Side-chain substitutions in a minibinder against ribosomal protein bS16

The target is small ribosomal subunit protein bS16 from Heliobacterium modesticaldum.

Target sequence: MATRIRLKRLGMKKAPFYRVVVADSRSPRDGRFIEEIGYYNPTKEPAILQIDEEKAIKWLSSGAQPSDTVKALLNKAGILDKMAEKKAQA

Starting binder sequence: HMSKKEITDMLVDQLQERLVDSLVMGILNHPENYSKEKVIEMDNLIEEKAEAYRKELQEILAKQ

Modelled complex:
Amino acid sequence: MATRIRLKRLGMKKAPFYRVVVADSRSPRDGRFIEEIGYYNPTKEPAILQIDEEKAIKWLSSGAQPSDTVKALLNKAGILDKMAEKKAQA
Amino acid sequence: HMSKKEITDMLVDQLQERLVDSLVMGILNHPENYSKEKVIEMDNLIEEKAEAYRKELQEILAKQ
């Protein structure tokens, strides 16, 4: 069983805001998550994308599986390039 | 061992995750098609659909 990295909506009706969270795929009950590693707000100009690089690399190196959309955000933040370099050196 | 509420919360969360993923991927791939106002409106629609789904699940689970 693996951990996942997914988007989670913040829940404000007039101000959408998305967290990037690590969750256990075995028990995603009640929207619980293990750790928040970033956030994305497409309604700002410019859009806000902030990923805690250290946390992201830690979880990805441990085998956490990002959703396709989270992969796109991680790539935009440059984190997937760093992860690929690290795996190629192993 | 999951209660009816826990089943409902899990399924609603799964639907919301999928819909949010689709919206965000659309924005990332075609930002020129999404104004701020449109994104807010589409996100509100996701909330409406998630809550409608919750209500129907509650009705289905309550019958048994």
């Amino acid at each position: 069983m693996a951990t996942r990295i997914r988007l989670k909506r913040l829940g404000m009706k007039k101000a959408p805001f998305y967290r990037v969270v690590v969750a256990d795929s075995r028990s995603p009950r009640d929207g619980r998550f293990i750790e928040e590693i970033g956030y994305y707000n497409p309604t700002k100009e410019p859009a806000i994308l902030q990923i805690d690089e250290e946390k992201a690399i830690k979880w990805l190196s441990s085998g956490a599986q990002p959703s396709d959309t989270v992969k796109a955000l991680l790539n935009k933040a440059g984190i997937l390039d760093k992860m690929a370099e690290k795996k190629a050196q192993a | 061992h999951m209660s009816k509420k826990e089943i409902t919360d899990m399924l609603v969360d799964q639907l919301q995750e999928r819909l949010v993923d689709s919206l965000v991927m659309g924005i990332l791939n075609h930002p020129e098609n999404y104004s701020k106002e449109k994104v807010i409106e589409m996100d509100n629609l996701i909330e409406e659909k998630a809550e409608a789904y919750r209500k129907e699940l509650q009705e289905i689970l309550a019958k048994q």

All structures and effects described here are computed predictions, not laboratory measurements.

The first mutant, D43E/E47Q, alters the binder's second helix, where both original residues form salt bridges with target R9. D43 also touches target P16 and hydrogen-bonds to Y18. The predicted consequence is greatly weakened binding, and the starting design remains the parent. E43 keeps its partners, but Q47 loses its salt bridge, as do binder D13 and E17 with target R6, K8 and R4. Lost charge or the longer side chain at 43 may unsettle the whole fit.

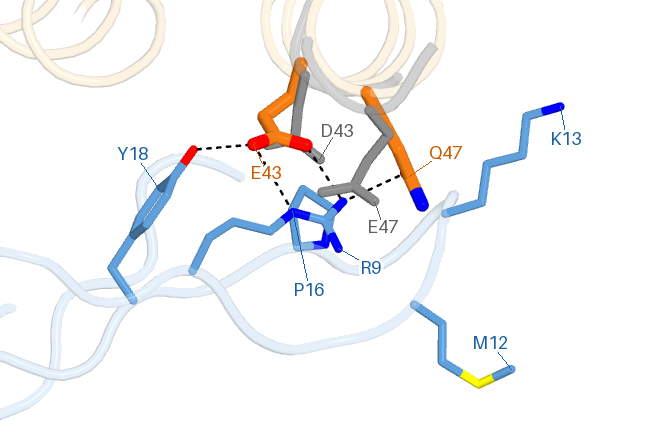
D43E/E47Q near target R9, P16 and Y18, with old side chains gray, new ones orange and target residues blue. Only one of the repeated predictions is pictured each time, with dashes for its possible hydrogen bonds; some don't hold up in repeat predictions, and the text doesn't count them.

V39I/Y53H changes a second-helix valine that grazes target P42 and T43, and a tyrosine with no lasting target contact. After these substitutions, predicted affinity is higher, and the mutant becomes the parent. I39 rests against P42 and T43, binder Q16 and I40 reach target R9 and K14, and H53 stays clear. Fuller packing by isoleucine is a plausible cause, although the substitutions are not separated.

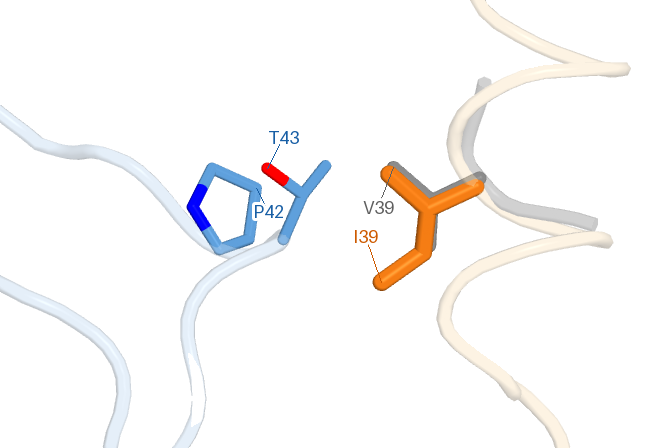
V39I beside target P42 and T43.

E17R replaces a first-helix glutamate that forms salt bridges with target R4 and R6. Modelled recognition is far poorer than in the parent. R17 still touches R6 but brings like charges together, and binder D13 loses its bridge to target K8. Attraction has probably given way to repulsion.

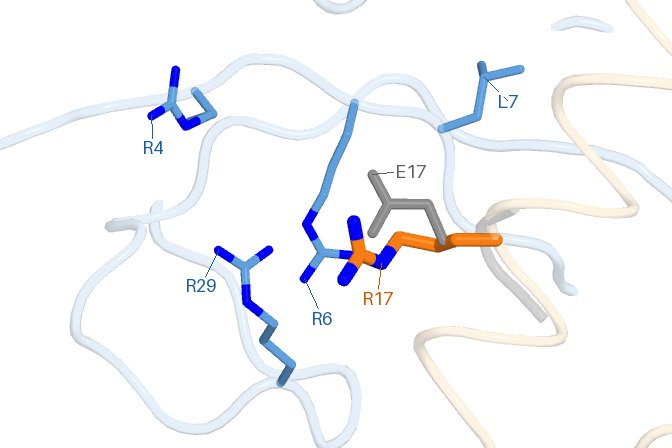
E17R with target R4, R6, L7 and R29.

Q16E alters the neighboring glutamine, which lies against target R9. The computed affinity moves upward, and this mutant is the new parent. E16 keeps that contact, while binder V20 gains R9 and I39 gains target P16. No new salt bridge appears, but a negative charge of similar shape plausibly suits this basic surface.

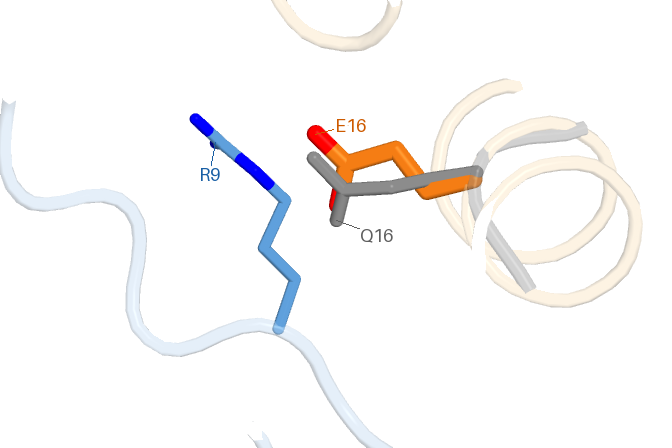
Q16E beside target R9.

E6K reverses a charge early in the first helix, where glutamate pairs with target R29. The predicted effect on binding is neutral, and the parent is retained. K6 only brushes R29, suggesting that this outlying salt bridge contributes little.

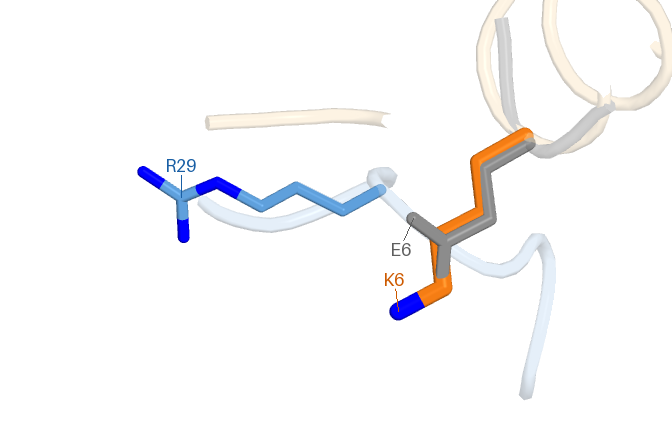
E6K beside target R29.

K36A/I39S shortens two second-helix residues: K36 touches target T43, and I39 lies against P16, P42 and T43. In the model, this mutant looks like a worse binder than the parent. A36 still reaches T43, but S39 retains only P42, and binder I40 loses P16. A small polar residue probably covers this patch poorly, though K36A may share the cost.

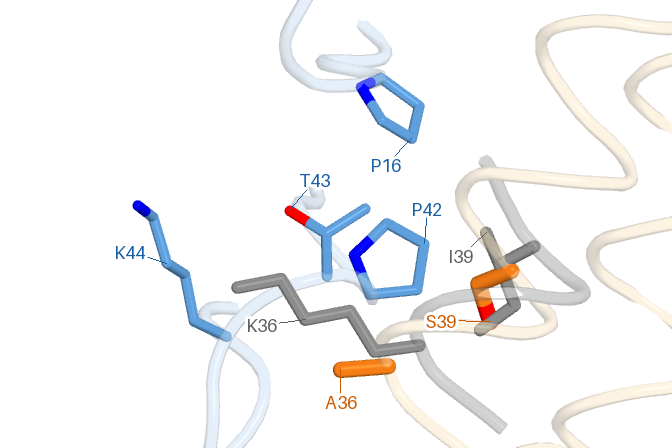
K36A/I39S with target P16, P42, T43 and K44.

D21V/D43W removes an acid from each helix. D21 makes a backbone hydrogen bond with target T69, and D43 engages R9, P16 and Y18. The expected result is much weaker binding. V21 touches target D68 and T69, and W43 lies against the aspartate's former partners without its polar bonds. The binder shifts, losing the D13 salt bridges and that from E17 to target R4. Tryptophan may be too bulky here, but D21V could also contribute.

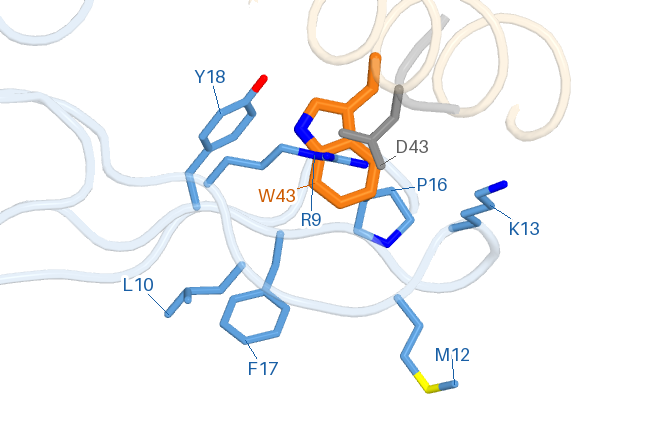
D43W among target residues including R9, P16 and Y18.

L45E/H53Y changes two second-helix residues that have no persistent target contact. Predicted affinity is about the same afterward, and neither substitution is kept. Both new residues remain off the interface. Restoring Y53 without evident cost hints that V39I drove the earlier gain, although L45E could mask an effect.

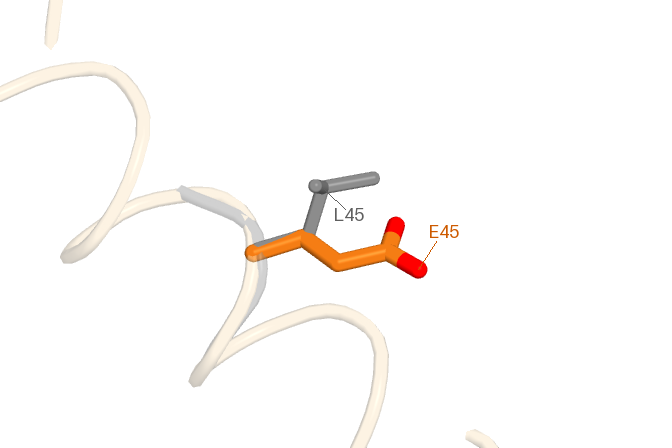
L45E, with no target residue close enough to draw.

M42K replaces another second-helix residue without a steady partner on the target. Computed recognition is comparable to the parent's. K42 finds no partner either, which probably explains why its charge is tolerated.

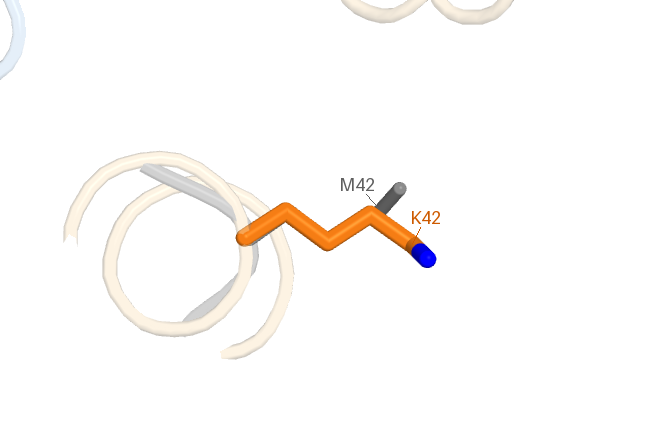
M42K, with no target residue near enough to show.

D9Q neutralizes a first-helix aspartate lying against the like-charged target D30. The modelled affinity hardly moves, so D9 stays. Q9 keeps the contact without the charge, while binder D21 loses its backbone hydrogen bond with target T69. Any repulsion at position 9 seems minor.

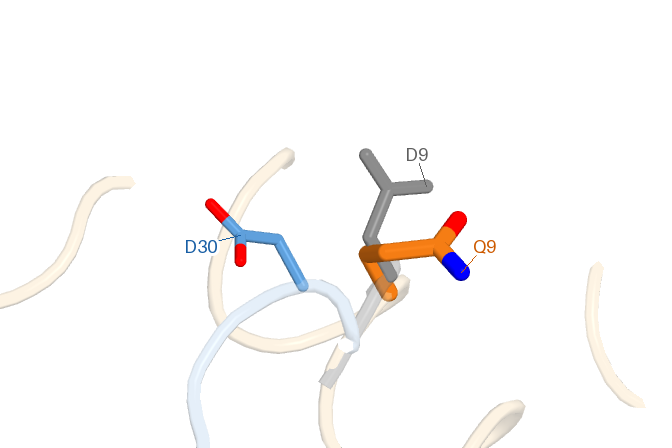
D9Q beside target D30.

E6R/E17I replaces the first-helix glutamates that pair with target R29 and with R4 and R6, respectively. The predicted binding outlook is negative. The new arginine skims target P28, R29 and D30, I17 touches target R6 without a salt bridge, and binder D13 loses its bridge to K8. Since E6K is tolerated, position 17 is the likelier source of the loss.

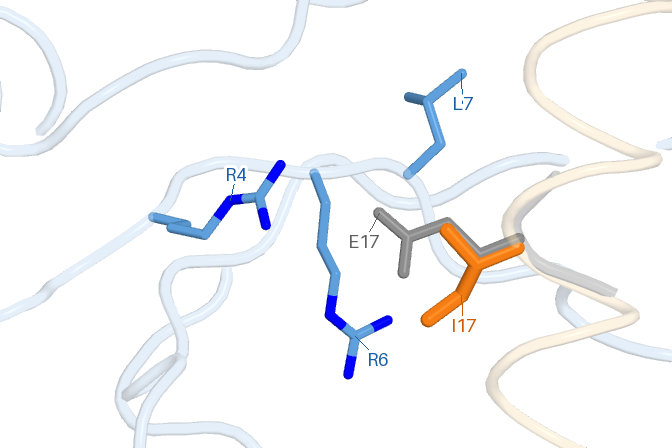
E17I with target R4, R6 and L7.

M10I/M25N changes two first-helix methionines. M10 has no stable target contact, whereas M25 lies across target D68, T69 and A72. The mutant is predicted to bind neither better nor worse than the parent, and is set aside. N25 retains only T69, but I10 reaches target R29 and binder D21 gains hydrogen bonds to target S67 and T69. Either these gains compensate or the methionine's packing matters little.

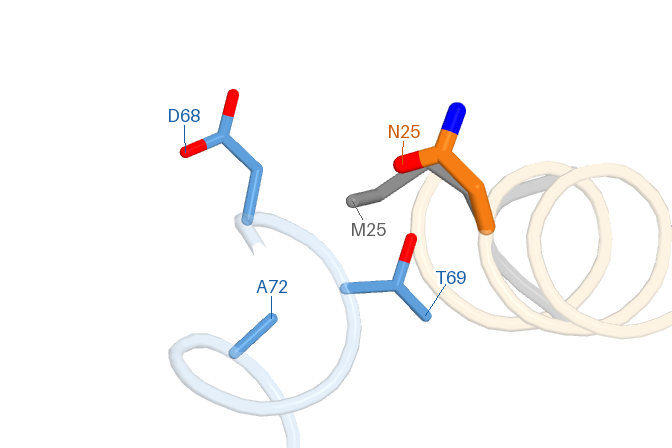
M25N with target D68, T69 and A72.

L23Q replaces a first-helix leucine in marginal contact with target Y18. The modelled consequence is weakened binding. Q23 hydrogen-bonds to Y18, yet binder V24 loses target L73. The new bond may not repay the cost of placing a polar amide beside a hydrophobic contact area.

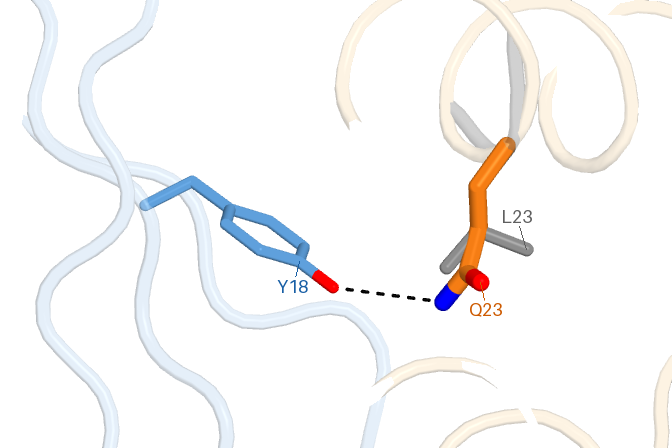
L23Q beside target Y18.

E17F puts an aromatic ring in place of the glutamate paired with target R4 and R6. After this substitution, predicted affinity is lower. F17 lies against target R6 and S67 and binder D21 gains hydrogen bonds, but the salt bridges at 17 vanish and binder V24 loses target L73. As with isoleucine, packing apparently cannot replace the charge, though it costs less than arginine does.

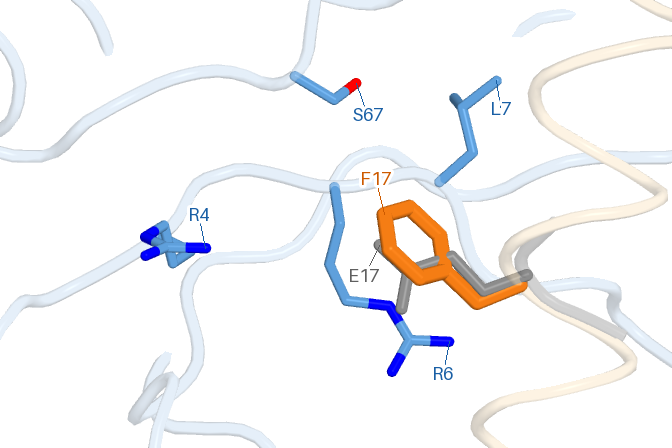
E17F with target R4, R6, L7 and S67.

K5A/D9T alters two first-helix residues near target D30, which K5 brushes and D9 contacts directly. Modelled recognition roughly equals the parent's, and the parent stands. A5 loses touch with the target, while T9 still meets D30. This end of the helix again appears permissive.

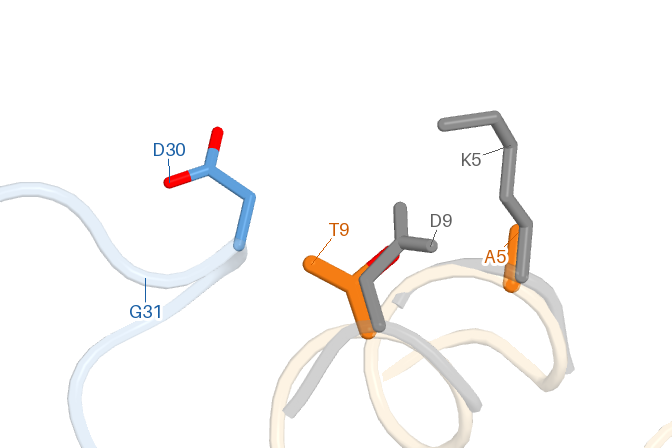
K5A/D9T near target D30 and G31.

I39F/I40V changes adjacent second-helix isoleucines, with I39 against target P16, P42 and T43, and I40 against K14 and P16. The computed affinity drops sharply. Both positions keep their partners and F39 adds target Y18, but binder D13 loses its bridge to target K8 and V24 loses L73. The ring may wedge the surfaces apart, although the smaller V40 could also matter.

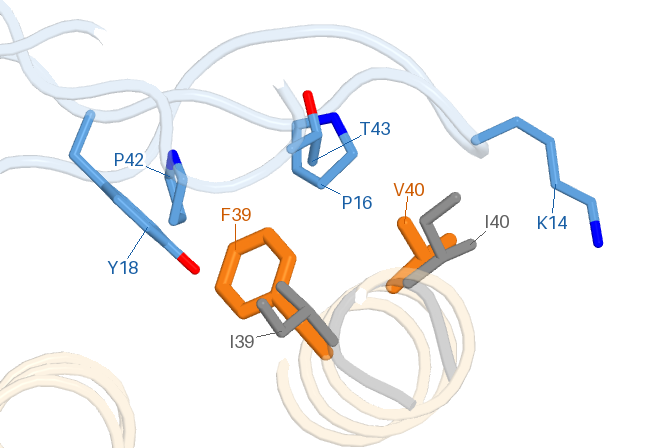
I39F/I40V with target K14, P16, Y18, P42 and T43.

E16R/E17P replaces the first-helix glutamates that meet target R9 and target R4 and R6. The predicted outlook for binding is strongly negative. R16 pairs with target D30 instead, P17 touches R29, and the original salt bridges of binder D13 and E17 disappear. Lost negative charge and proline's tendency to disrupt helices are both plausible causes.

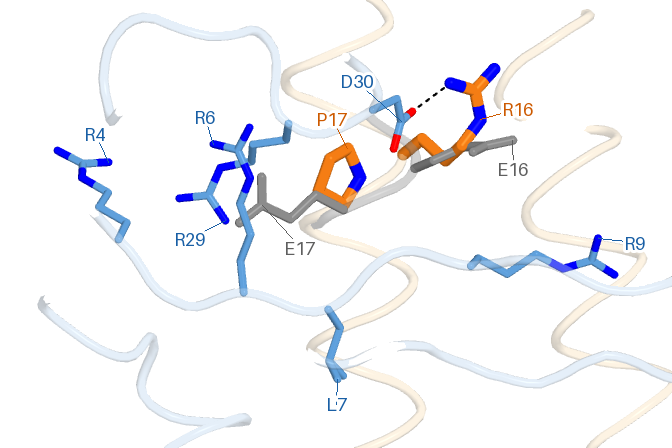
E16R/E17P with target R4, R6, L7, R9, R29 and D30.

D43I/N44Y changes the second-helix aspartate bonded to target R9 and Y18, and an asparagine that just reaches K14. This mutant looks like a far worse binder than the parent in the prediction. I43 touches P16 and Y18 but loses R9 and the polar bonds, Y44 meets target K13, and binder D13 loses its salt bridges. Every replacement of D43 accompanies a large predicted loss, suggesting a need for a short acid, though none is tested alone.

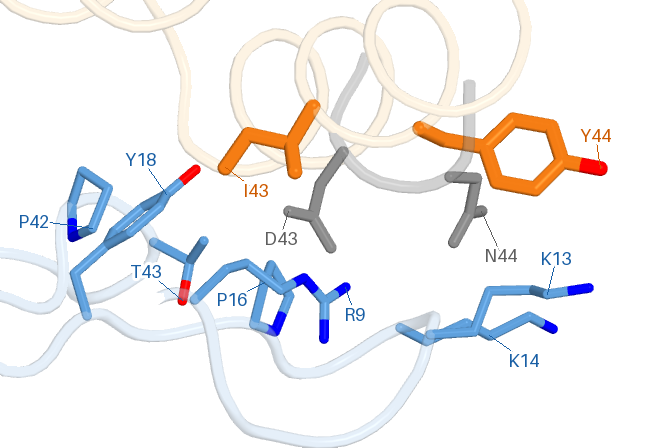
D43I/N44Y among target residues including R9, K13, P16 and Y18.

M42A truncates the second-helix methionine that makes no lasting contact with the target. Binding is predicted to be preserved, and the parent is unchanged. A42 also stays clear, so side-chain size seems unimportant here.

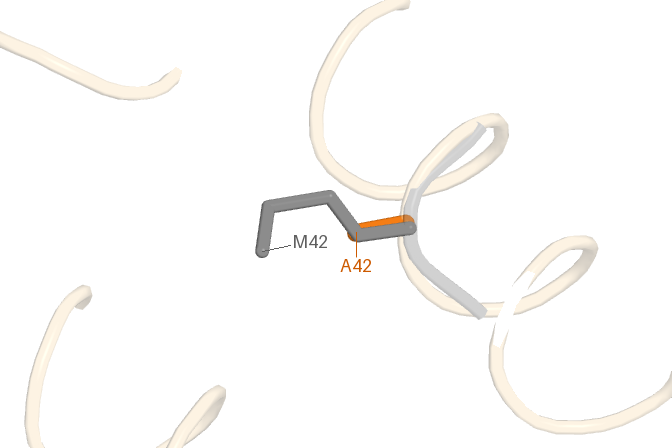
M42A, with no target residue within drawing range.

The best design carries Q16E/V39I/Y53H. It has a confidently modelled interface and is predicted to bind far better than the starting design.

Final binder sequence: HMSKKEITDMLVDQLEERLVDSLVMGILNHPENYSKEKIIEMDNLIEEKAEAHRKELQEILAKQ

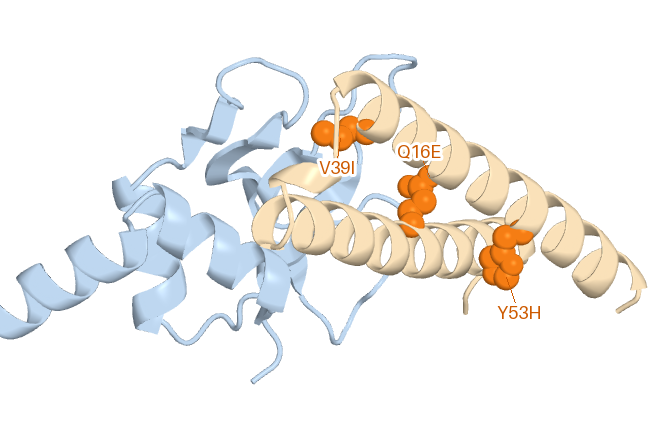
The final complex, with the target pale blue, the binder pale orange and side chains that differ from the start as orange spheres.

The predictions favor a binder that presents acids to the target's basic strands. Binder E17 pairs with target R4 and R6, D13 with R6 and K8, and D43 and E47 with R9, beside which glutamate at 16 is preferred to glutamine. The evidence is most direct for positions 16 and 17, which are varied singly. Losses of the D13 salt bridges often accompany the poorest predictions, even when the substitution lies on the other helix.

Next to these charges, the favored design has moderately sized hydrophobic residues. Binder V20 and V24 cover target L7 and Y18, while I27 and L28 meet P42 and L73, although these positions are never varied. Isoleucine appears to suit position 39, against target P16, P42 and T43, and leucine is preferred to glutamine at 23. Binder positions 5, 6, 9, 10, 25, 42, 45 and 53 tolerate the changes tried.

The predictions argue against positive or nonpolar side chains at 17 and, less directly, against replacing D43, neutralizing E47, or placing serine or phenylalanine at 39. An added local contact is no benefit in these models if the surrounding salt bridges and packing are lost.